How does a binder grip a helical surface where oily side chains lie among acids and bases? Covering nonpolar groups is generally favorable, but any charge covered along with them loses water and needs a new partner. The target here is bacterioferritin, a bacterial iron-storage protein, and the binder is a nanobody.

Target sequence: MRGHQEVVEALNAILSAELAAINQYYVHYKMCENWGYSKLAGKKREESLEEMRDADHLIERILFLGGVPNMQRMNPVCVGEDPIEQHRLDLEMELEATKRLNEAIRLSHENGDNGTRHLLEEMLESEESSVDWLEAQLGIVEKIGEAAYLAEQM

Starting nanobody: QVQLQESGGGLVQAGGSLRLSCAASGSSVSKYMMDWDRQAPGKQRELVATIAPSGFIFYADSVKGRFTISRDNAKNTVYLQMNSLKPEDTAVYYCNAQETGRGGERDSYWGQGTQVTVSS

Computed backbone of the complex, before any changes:
């Protein structure tokens, strides 16, 4: 046993959110693909793969700390009915992820677990990059309108 | 830098089975997130299955329960066991290795593909 139980519990809470993010981005990828928005589909696919990489790193860290990864619990998956709603739901999910990561970073520091802190800080940078991209997309939609935005996404 | 070679494709009747192999050289498959993707004529390439370094596995809904991804580190090979094949599984199947590191550029390496044809 190498880790603190409360750190392991925090990592499993993040894993629950990552599992939901994998599926939410996957479904949005397939929906955008079905609608013919190839560029959006490609981006959502890459976001799903990134969340898979994050889940993989979390599993490895939980095991290293002597914990058991919880693969049975998954946060709610929120599916948007059009690409703009999908962007808003994905942004909400990413913002909640940044809050959760910041809390777990604080907890890891307080428990002297800098290995976990480092992992979570790298994940936070990735999630903030996704937030930045999503906010930019929604800003573009506001400036040029949905139809023009979607025409550029084919 | 990893090089990938797919094999095991072919013609099979609906309901049949095939096992695809993705043999790697130049680096270990255990370092990468290993994907199987497929592309049918006139369609975009789609994700089929993933196996990550920790053993995390993801399946596309269309293949879940029918396909199994696995990794043999001693043979440096990733497999896709495809059971209960349907005509809509007809595609070129590609193996992909993607770096999982967070610093800098993440490279992706593709094989040449292997054809799977499922007759009705």
């Amino acid at each position: 046993m190498r880790g603190h139980q409360e750190v392991v519990e925090a990592l499993n809470a993040i894993l629950s959110a990552e599992l939901a993010a994998i599926n939410q981005y996957y479904v949005h990828y397939k929906m955008c693909e079905n609608w013919g928005y190839s560029k959006l589909a490609g981006k959502k696919r890459e976001e799903s793969l990134e969340e898979m990489r994050d889940a993989d790193h979390l599993i490895e860290r939980i095991l290293f700390l002597g914990g058991v990864p919880n693969m049975q619990r998954m946060n709610p998956v929120c599916v948007g009915e059009d690409p703009i709603e999908q962007h808003r739901l994905d942004l909400e999910m990413e913002l909640e992820a940044t809050k959760r990561l910041n809390e777990a970073i604080r907890l890891s520091h307080e428990n002297g677990d800098n290995g976990t802190r480092h992992l979570l800080e790298e994940m936070l940078e990735s999630e903030e990059s996704s937030v930045d991209w999503l906010e930019a997309q929604l800003g573009i939609v506001e400036k040029i309108g949905e139809a023009a935005y979607l025409a550029e996404q084919m | 830098q990893v090089q990938l070679q797919e094999s095991g494709g072919g013609l099979v009747q609906a309901g049949g089975s095939l096992r695809l192999s993705c043999a790697a050289s130049g680096s270990s498959v255990s370092k990468y997130m290993m994907d199987w993707d497929r592309q049918a004529p006139g369609k975009q390439r789609e994700l089929v299955a993933t196996i990550a370094p920790s053993g995390f596995i993801f399946y596309a809904d269309s293949v879940k329960g029918r396909f199994t991804i696995s990794r043999d580190n001693a043979k440096n090979t990733v497999y896709l066991q495809m059971n209960s094949l349907k005509p809509e599984d007809t595609a070129v199947y590609y193996c992909n290795a993607q770096e999982t590191g967070r610093g800098g550029e993440r490279d992706s390496y593709w094989g040449q593909g292997t054809q799977v044809t499922v007759s009705s």

All structures and outcomes here are computed, and no experiment backs any statement about binding. Residues are numbered sequentially along each chain, not by an antibody scheme. Every substitution is in the nanobody, and each variant is built on and compared with the baseline, the best design so far.

## Position 35 in CDR1

What does glutamate do in place of Asp35, which only grazes the target's Leu49?

The variant is predicted to bind better and becomes the baseline. Glu35 forms a salt bridge with the target's Arg45, already a partner of the nanobody's Asp37. The extra methylene probably brings the same charge within reach.

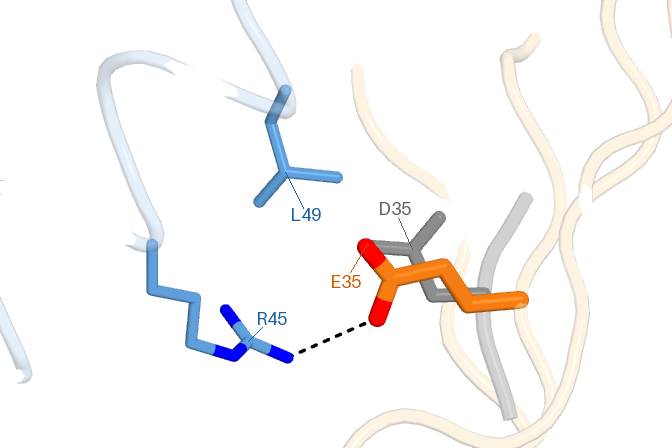
Glutamate in place of Asp35 near Arg45 and Leu49, with the old side chain gray, the new one orange and target residues blue. Here and below, any dashes link polar atoms that lie close in one sampled model; the text goes by what most predictions agree on, which may be fewer bonds.

## Position 58 in CDR2

Can histidine serve in place of Phe58, whose ring rests against the target's Ile22, Tyr26 and Met52?

This substitution is expected to hurt badly, and the baseline stands. No reliable pose emerges, so there are no new contacts to read. A smaller, more polar ring plausibly suits this hydrophobic patch poorly.

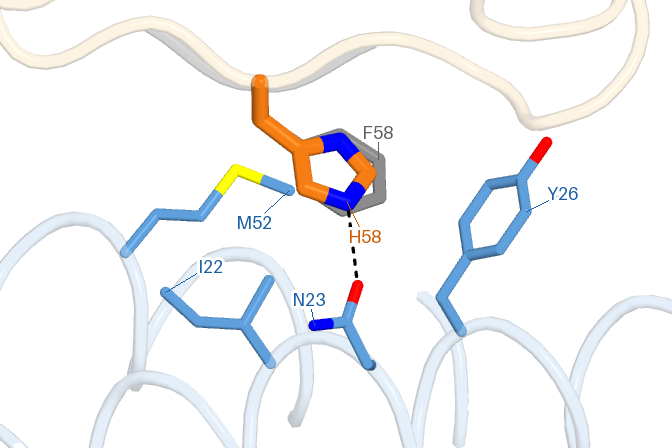
Histidine in place of Phe58, with the target's Ile22, Asn23, Tyr26 and Met52.

## Position 100 in CDR3

What follows from tryptophan in place of Thr100, which has a backbone hydrogen bond with the target's His57?

Predicted binding is much weaker, so threonine stays. Trp100 lies against the target's Arg53 and His57 and hydrogen-bonds to the latter. Elsewhere, the nanobody's Met33 gains contact with the target's Met52, while its Ser54 loses Ile59. The bulky ring may shift how the binder sits.

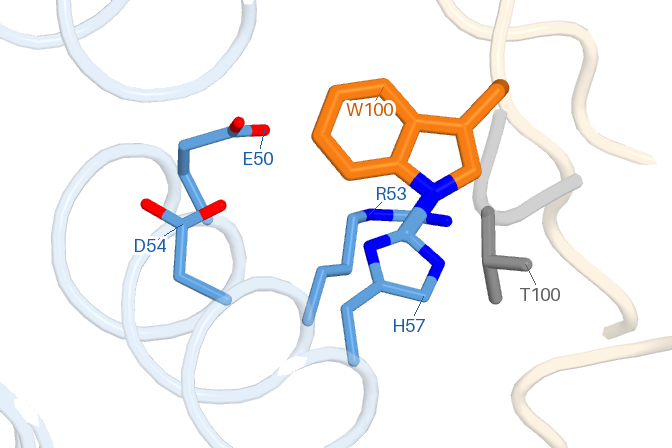
Tryptophan in place of Thr100 near the target's Glu50, Arg53, Asp54 and His57, with the old binder laid onto the new pose.

## Position 55 in CDR2

How does proline fare in place of Gly55, which just brushes the target's Asp56?

The variant is predicted to bind far worse and is dropped, although Pro55 gains contact with the target's Ile59. Proline restricts the backbone and lacks an amide hydrogen, either of which could disturb this loop.

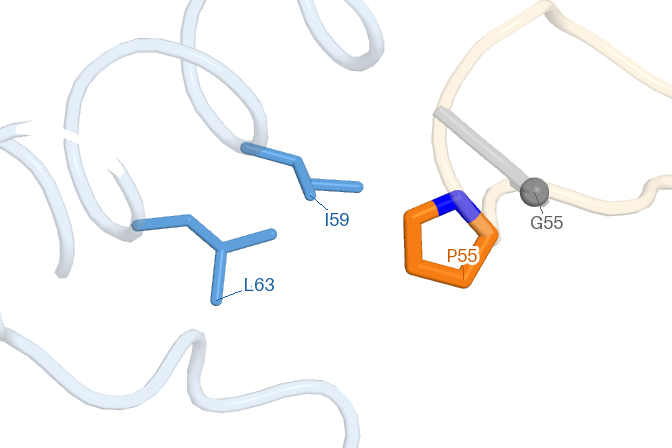
Proline in place of Gly55, with the target's Ile59 and Leu63.

## Back to position 58

What about valine in place of Phe58, the ring that covers the target's Ile22, Tyr26 and Met52?

Valine is expected to hurt severely, and phenylalanine remains. The complex cannot be modelled with confidence. Taken with the histidine result, this suggests that the patch needs both nonpolar character and the breadth of a phenyl ring.

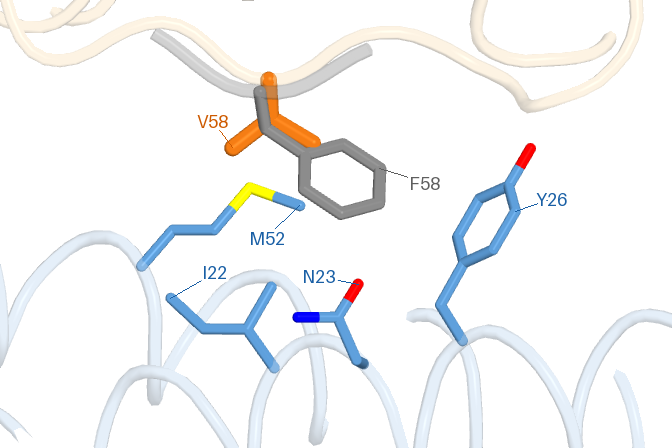
Valine in place of Phe58, with the target's Ile22, Asn23, Tyr26 and Met52.

## Positions 28, 35, 101 and 103

What happens with arginine in place of Ser28, aspartate in place of Glu35, proline in place of Gly101 and arginine in place of Gly103? Of the old residues, only Glu35 has a steady contact, its salt bridge with the target's Arg45.

Together they are predicted to bind much more weakly, and none is kept. Asp35 loses the bridge, Arg28 finds no steady partner, Pro101 grazes the target's His57, and Arg103 pairs with its Glu122. The nanobody's Arg102 gains the target's Leu119, but Met33 loses Leu49 and Gln44 loses its hydrogen bond to Ser38. Undoing the earlier gain at position 35 probably contributes, though the other effects cannot be separated.

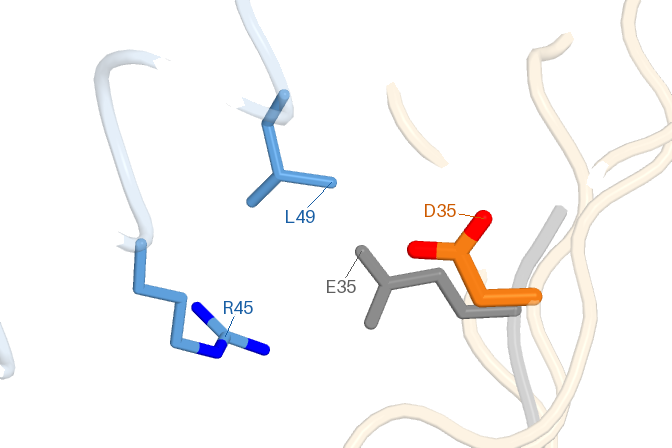
Aspartate in place of Glu35, with the target's Arg45 and Leu49.

## Position 53 in CDR2

Does it matter if lysine stands in place of Pro53, which lightly touches the target's Asp56 and Glu60?

The variant is predicted to bind far worse, so proline stays. Lys53 makes a backbone hydrogen bond with the target's Asp56 but no salt bridge to either acid. The contacts do not explain the loss; proline may help hold the loop's shape.

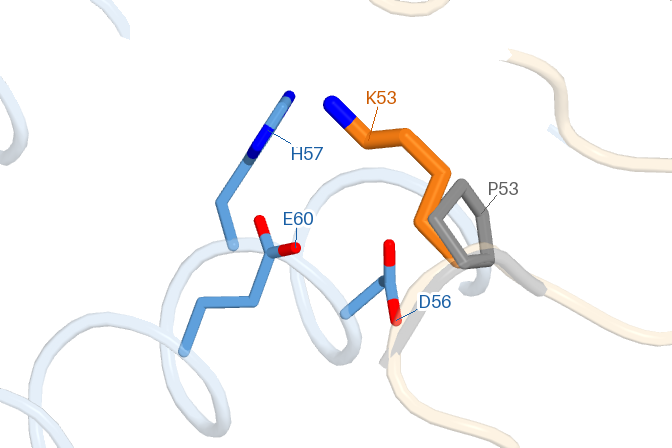
Lysine in place of Pro53, with the target's Asp56, His57 and Glu60.

## Position 33 in CDR1

What is the effect of histidine in place of Met33, which lies against the target's Leu49 and Arg53?

A large loss of binding is predicted, and the baseline is unchanged. His33 touches the target's Met52 and Arg53 but leaves Leu49. A rigid, polar ring may fit this spot less well than a flexible, nonpolar chain.

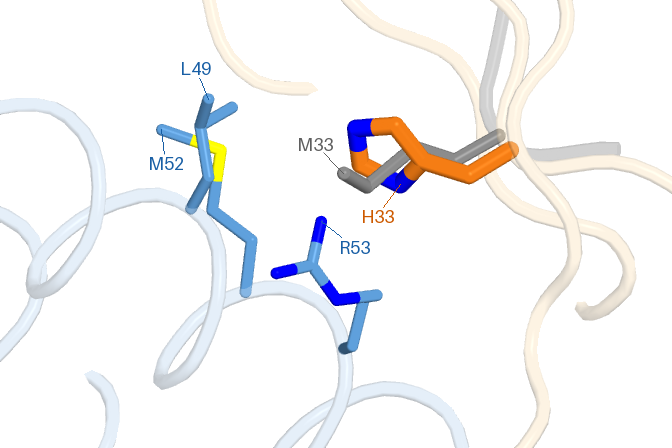
Histidine in place of Met33, with the target's Leu49, Met52 and Arg53.

## Position 102 in CDR3

What does isoleucine do in place of Arg102? The arginine forms salt bridges with the target's Glu50 and Asp54, and leans on Glu122 while hydrogen-bonding to its backbone.

This substitution is expected to help, and it joins Glu35 in the baseline. Ile102 gives up the polar bonds and nestles against the target's His57, Glu122 and Met123. The salt bridges may scarcely have repaid the cost of stripping water from the charges and immobilizing a long side chain.

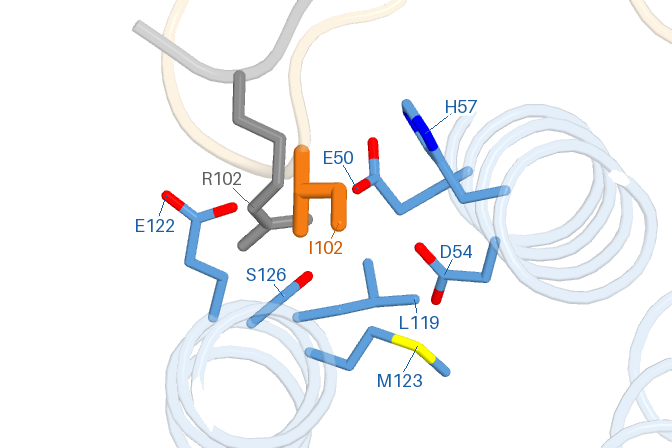
Isoleucine in place of Arg102, with the target's Glu50, Asp54, His57, Leu119, Glu122, Met123 and Ser126.

## Back to position 33

Can asparagine work in place of Met33, beside the target's Leu49 and Arg53?

The variant is predicted to bind much worse and is discarded. It yields no trustworthy pose. A short, polar amide is probably a poor match for leucine and the hydrocarbon stem of arginine.

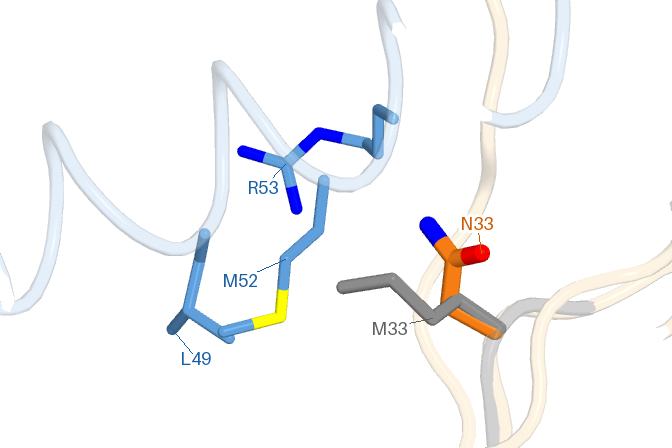
Asparagine in place of Met33 near the target's Leu49, Met52 and Arg53, with the variant laid onto the earlier design's pose.

## Position 54 in CDR2

How does aspartate fare in place of Ser54? The serine hydrogen-bonds with the target's Asp56, through both side-chain and backbone interactions, and touches Ile59 and Glu60.

Binding is predicted to be far weaker, so serine is retained. No dependable pose results. The likely trouble is a negative charge replacing a hydrogen-bond donor beside the target's acids.

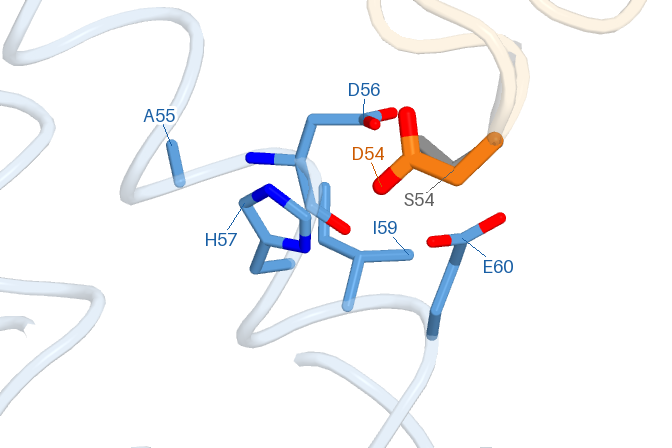
Aspartate in place of Ser54 near the target's Ala55, Asp56, His57, Ile59 and Glu60, with the variant laid onto the earlier design's pose.

## Leucine at position 33

What changes with leucine in place of Met33, the neighbor of the target's Leu49 and Arg53?

Predicted binding is about the same, and the baseline keeps methionine. Leu33 only skims those same residues. Its similar size and nonpolar character may be enough, even with looser contact.

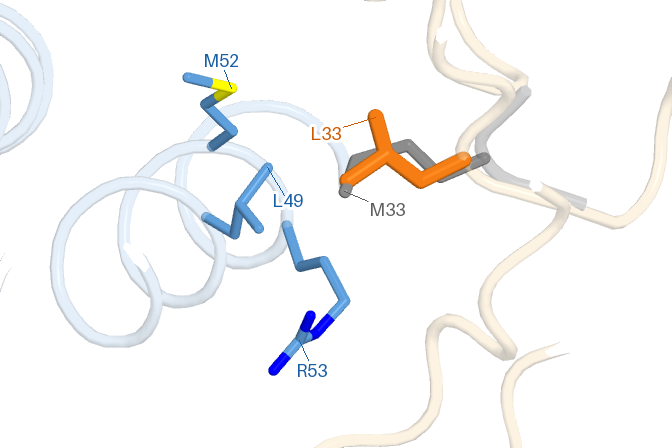
Leucine in place of Met33, with the target's Leu49, Met52 and Arg53.

## Back to position 54

What about phenylalanine in place of Ser54, which bonds to the target's Asp56 and touches Ile59 and Glu60?

This is expected to hurt greatly and is not carried forward. The binder's placement becomes uncertain. A phenyl ring could crowd the target's acids while offering them no hydrogen bond.

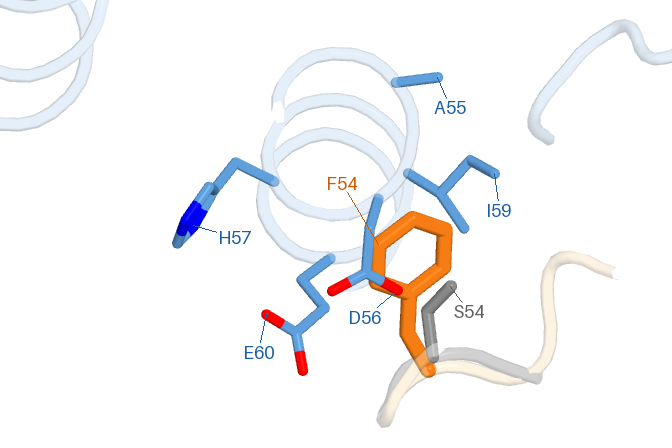
Phenylalanine in place of Ser54 near the target's Ala55, Asp56, His57, Ile59 and Glu60, with the variant laid onto the earlier design's pose.

## Back to position 100

With Ile102 now nearby, how does tryptophan do in place of Thr100, which still has its backbone hydrogen bond with the target's His57?

Again the variant is predicted to bind far more weakly, and threonine stays. This time no convincing pose appears. The same result with either residue at position 102 suggests that tryptophan's bulk is the difficulty.

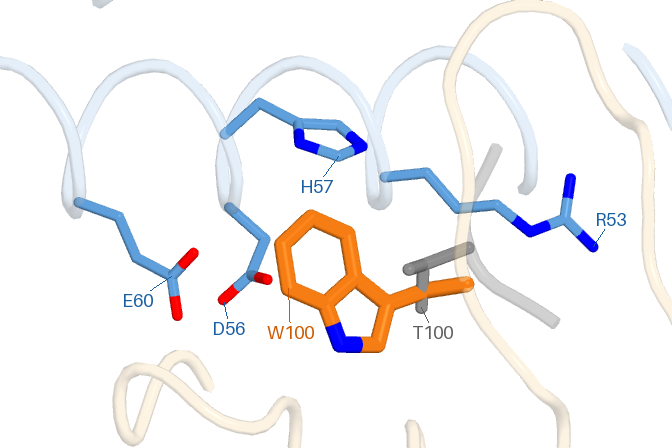
Tryptophan in place of Thr100, with the target's Arg53, Asp56, His57 and Glu60.

## Isoleucine at position 33

What does isoleucine bring in place of Met33, against the target's Leu49 and Arg53?

The variant is predicted to bind much worse and is set aside. Ile33 touches only Arg53, and the contacts of CDR3 change. The nanobody's Gly101 gains a backbone hydrogen bond with the target's Arg53, and Ile102 reaches Asp54 and Leu119. However, Thr100 loses its bond to the target's His57, and Arg106 its bridge to Glu50. Since leucine is tolerated, branching next to the backbone may be the problem.

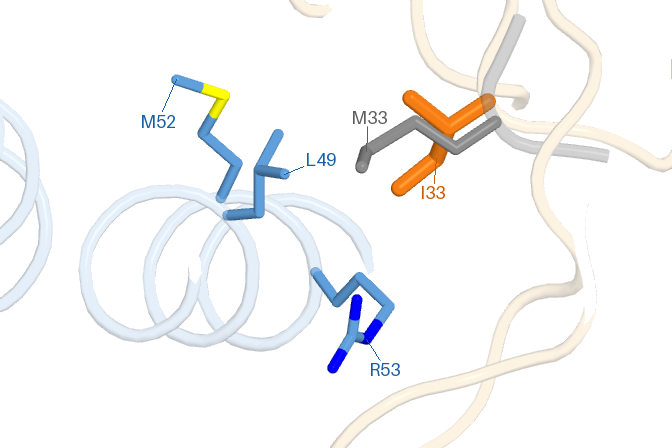
Isoleucine in place of Met33, with the target's Leu49, Met52 and Arg53.

## Positions 54, 99, 106 and 107

What comes of histidine in place of Ser54, aspartate in place of Glu99, histidine in place of Arg106 and glutamate in place of Asp107? Ser54 bonds to the target's Asp56 and touches Ile59 and Glu60, while Glu99 grazes Arg53. Arg106 bridges to the target's Glu50 but lies against the like-charged Arg53, and Asp107 has no steady contact.

The combination is predicted to bind more tightly and becomes the baseline. His54 hydrogen-bonds to the target's Asp56 and Glu60, and His106 to its Glu50 and Arg53. Asp99 and Glu107 touch as little as their predecessors. The nanobody's Gly55 and Phe56 gain backbone hydrogen bonds with the target's Asp56, and Phe56 trades contact with Leu19 for Ala55.

A donor that reaches both acids and relief of the arginine repulsion are plausible reasons, but no substitution can be credited alone. Histidine's fit at position 54 also suggests that size alone does not explain the phenylalanine result.

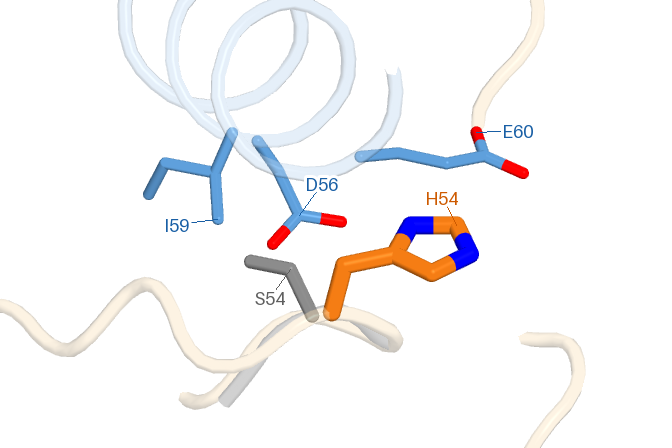
Histidine in place of Ser54, with the target's Asp56, Ile59 and Glu60.

## Positions 53, 58, 99 and 103

What results from asparagine in place of Pro53, isoleucine in place of Phe58, glutamate in place of Asp99 and methionine in place of Gly103? On the target, Pro53 brushes Asp56, Phe58 covers Ile22, Tyr26 and Met52, Asp99 grazes Arg53, and Gly103 has a backbone hydrogen bond with Glu50.

The set is expected to hurt heavily, and the baseline holds. No pose is credible enough to inspect. Earlier results make positions 53 and 58 suspects, without isolating either here.

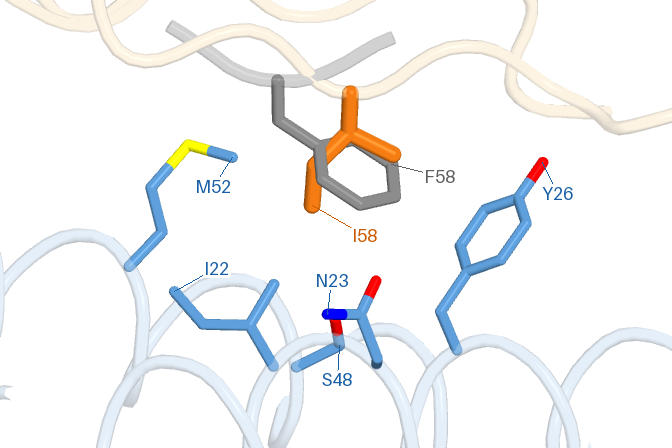
Isoleucine in place of Phe58, with the target's Ile22, Asn23, Tyr26, Ser48 and Met52.

## Position 52 in CDR2

How does lysine fare in place of Ala52, which sits against the target's Asp56?

Much weaker binding is predicted, so alanine stays. The model settles on no reliable pose. Although the charges are complementary, there is probably too little room for lysine.

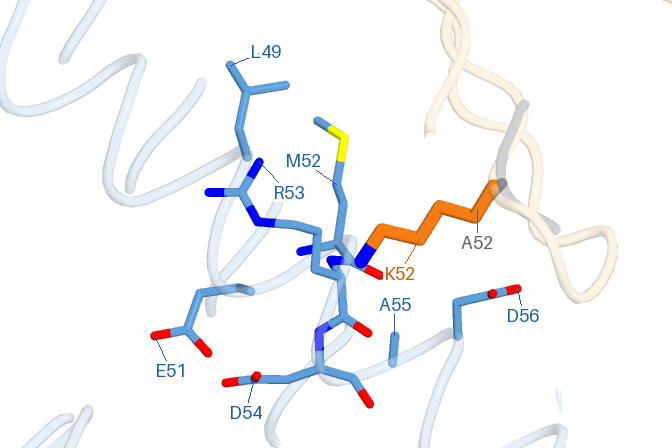
Lysine in place of Ala52 near the target's Leu49 and Glu51 through Asp56, with the variant laid onto the earlier design's pose.

## What this target wants

The best design carries Glu35, His54, Asp99, Ile102, His106 and Glu107. It is predicted to bind far better than the starting nanobody, with a confidently modelled interface.

Final nanobody: QVQLQESGGGLVQAGGSLRLSCAASGSSVSKYMMEWDRQAPGKQRELVATIAPHGFIFYADSVKGRFTISRDNAKNTVYLQMNSLKPEDTAVYYCNAQDTGIGGEHESYWGQGTQVTVSS

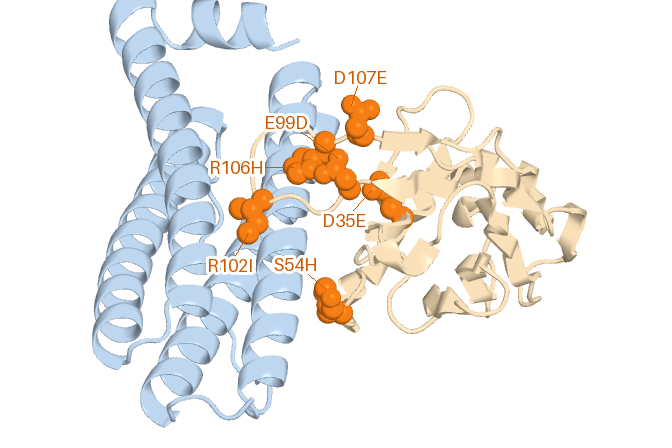
The whole final complex, with the target pale blue, the binder pale orange and side chains that differ from the start as orange spheres.

The predictions favor nonpolar cover for the target's hydrophobic patches. The nanobody's Phe58 lies on Ile22, Tyr26 and Met52, with Phe56, never varied, covering adjoining surface. Position 33 suits methionine or leucine near the target's Leu49, and position 102 prefers isoleucine to arginine beside His57 and Met123.

For the target's charges, they favor partners with suitable reach: glutamate at position 35 for Arg45, and a hydrogen-bond donor at position 54 for Asp56 and Glu60. The histidines at 54 and 106 are supported only as part of a group. Untested framework contacts also persist, with the nanobody's Asp37, Gln44 and Glu46 meeting the target's Arg45, Ser38 and Lys30, respectively.

The predictions argue against replacing Phe58, Pro53 or Gly55, adding bulk at positions 52 or 100, placing an acid or a phenyl ring at 54, and using polar residues or isoleucine at 33.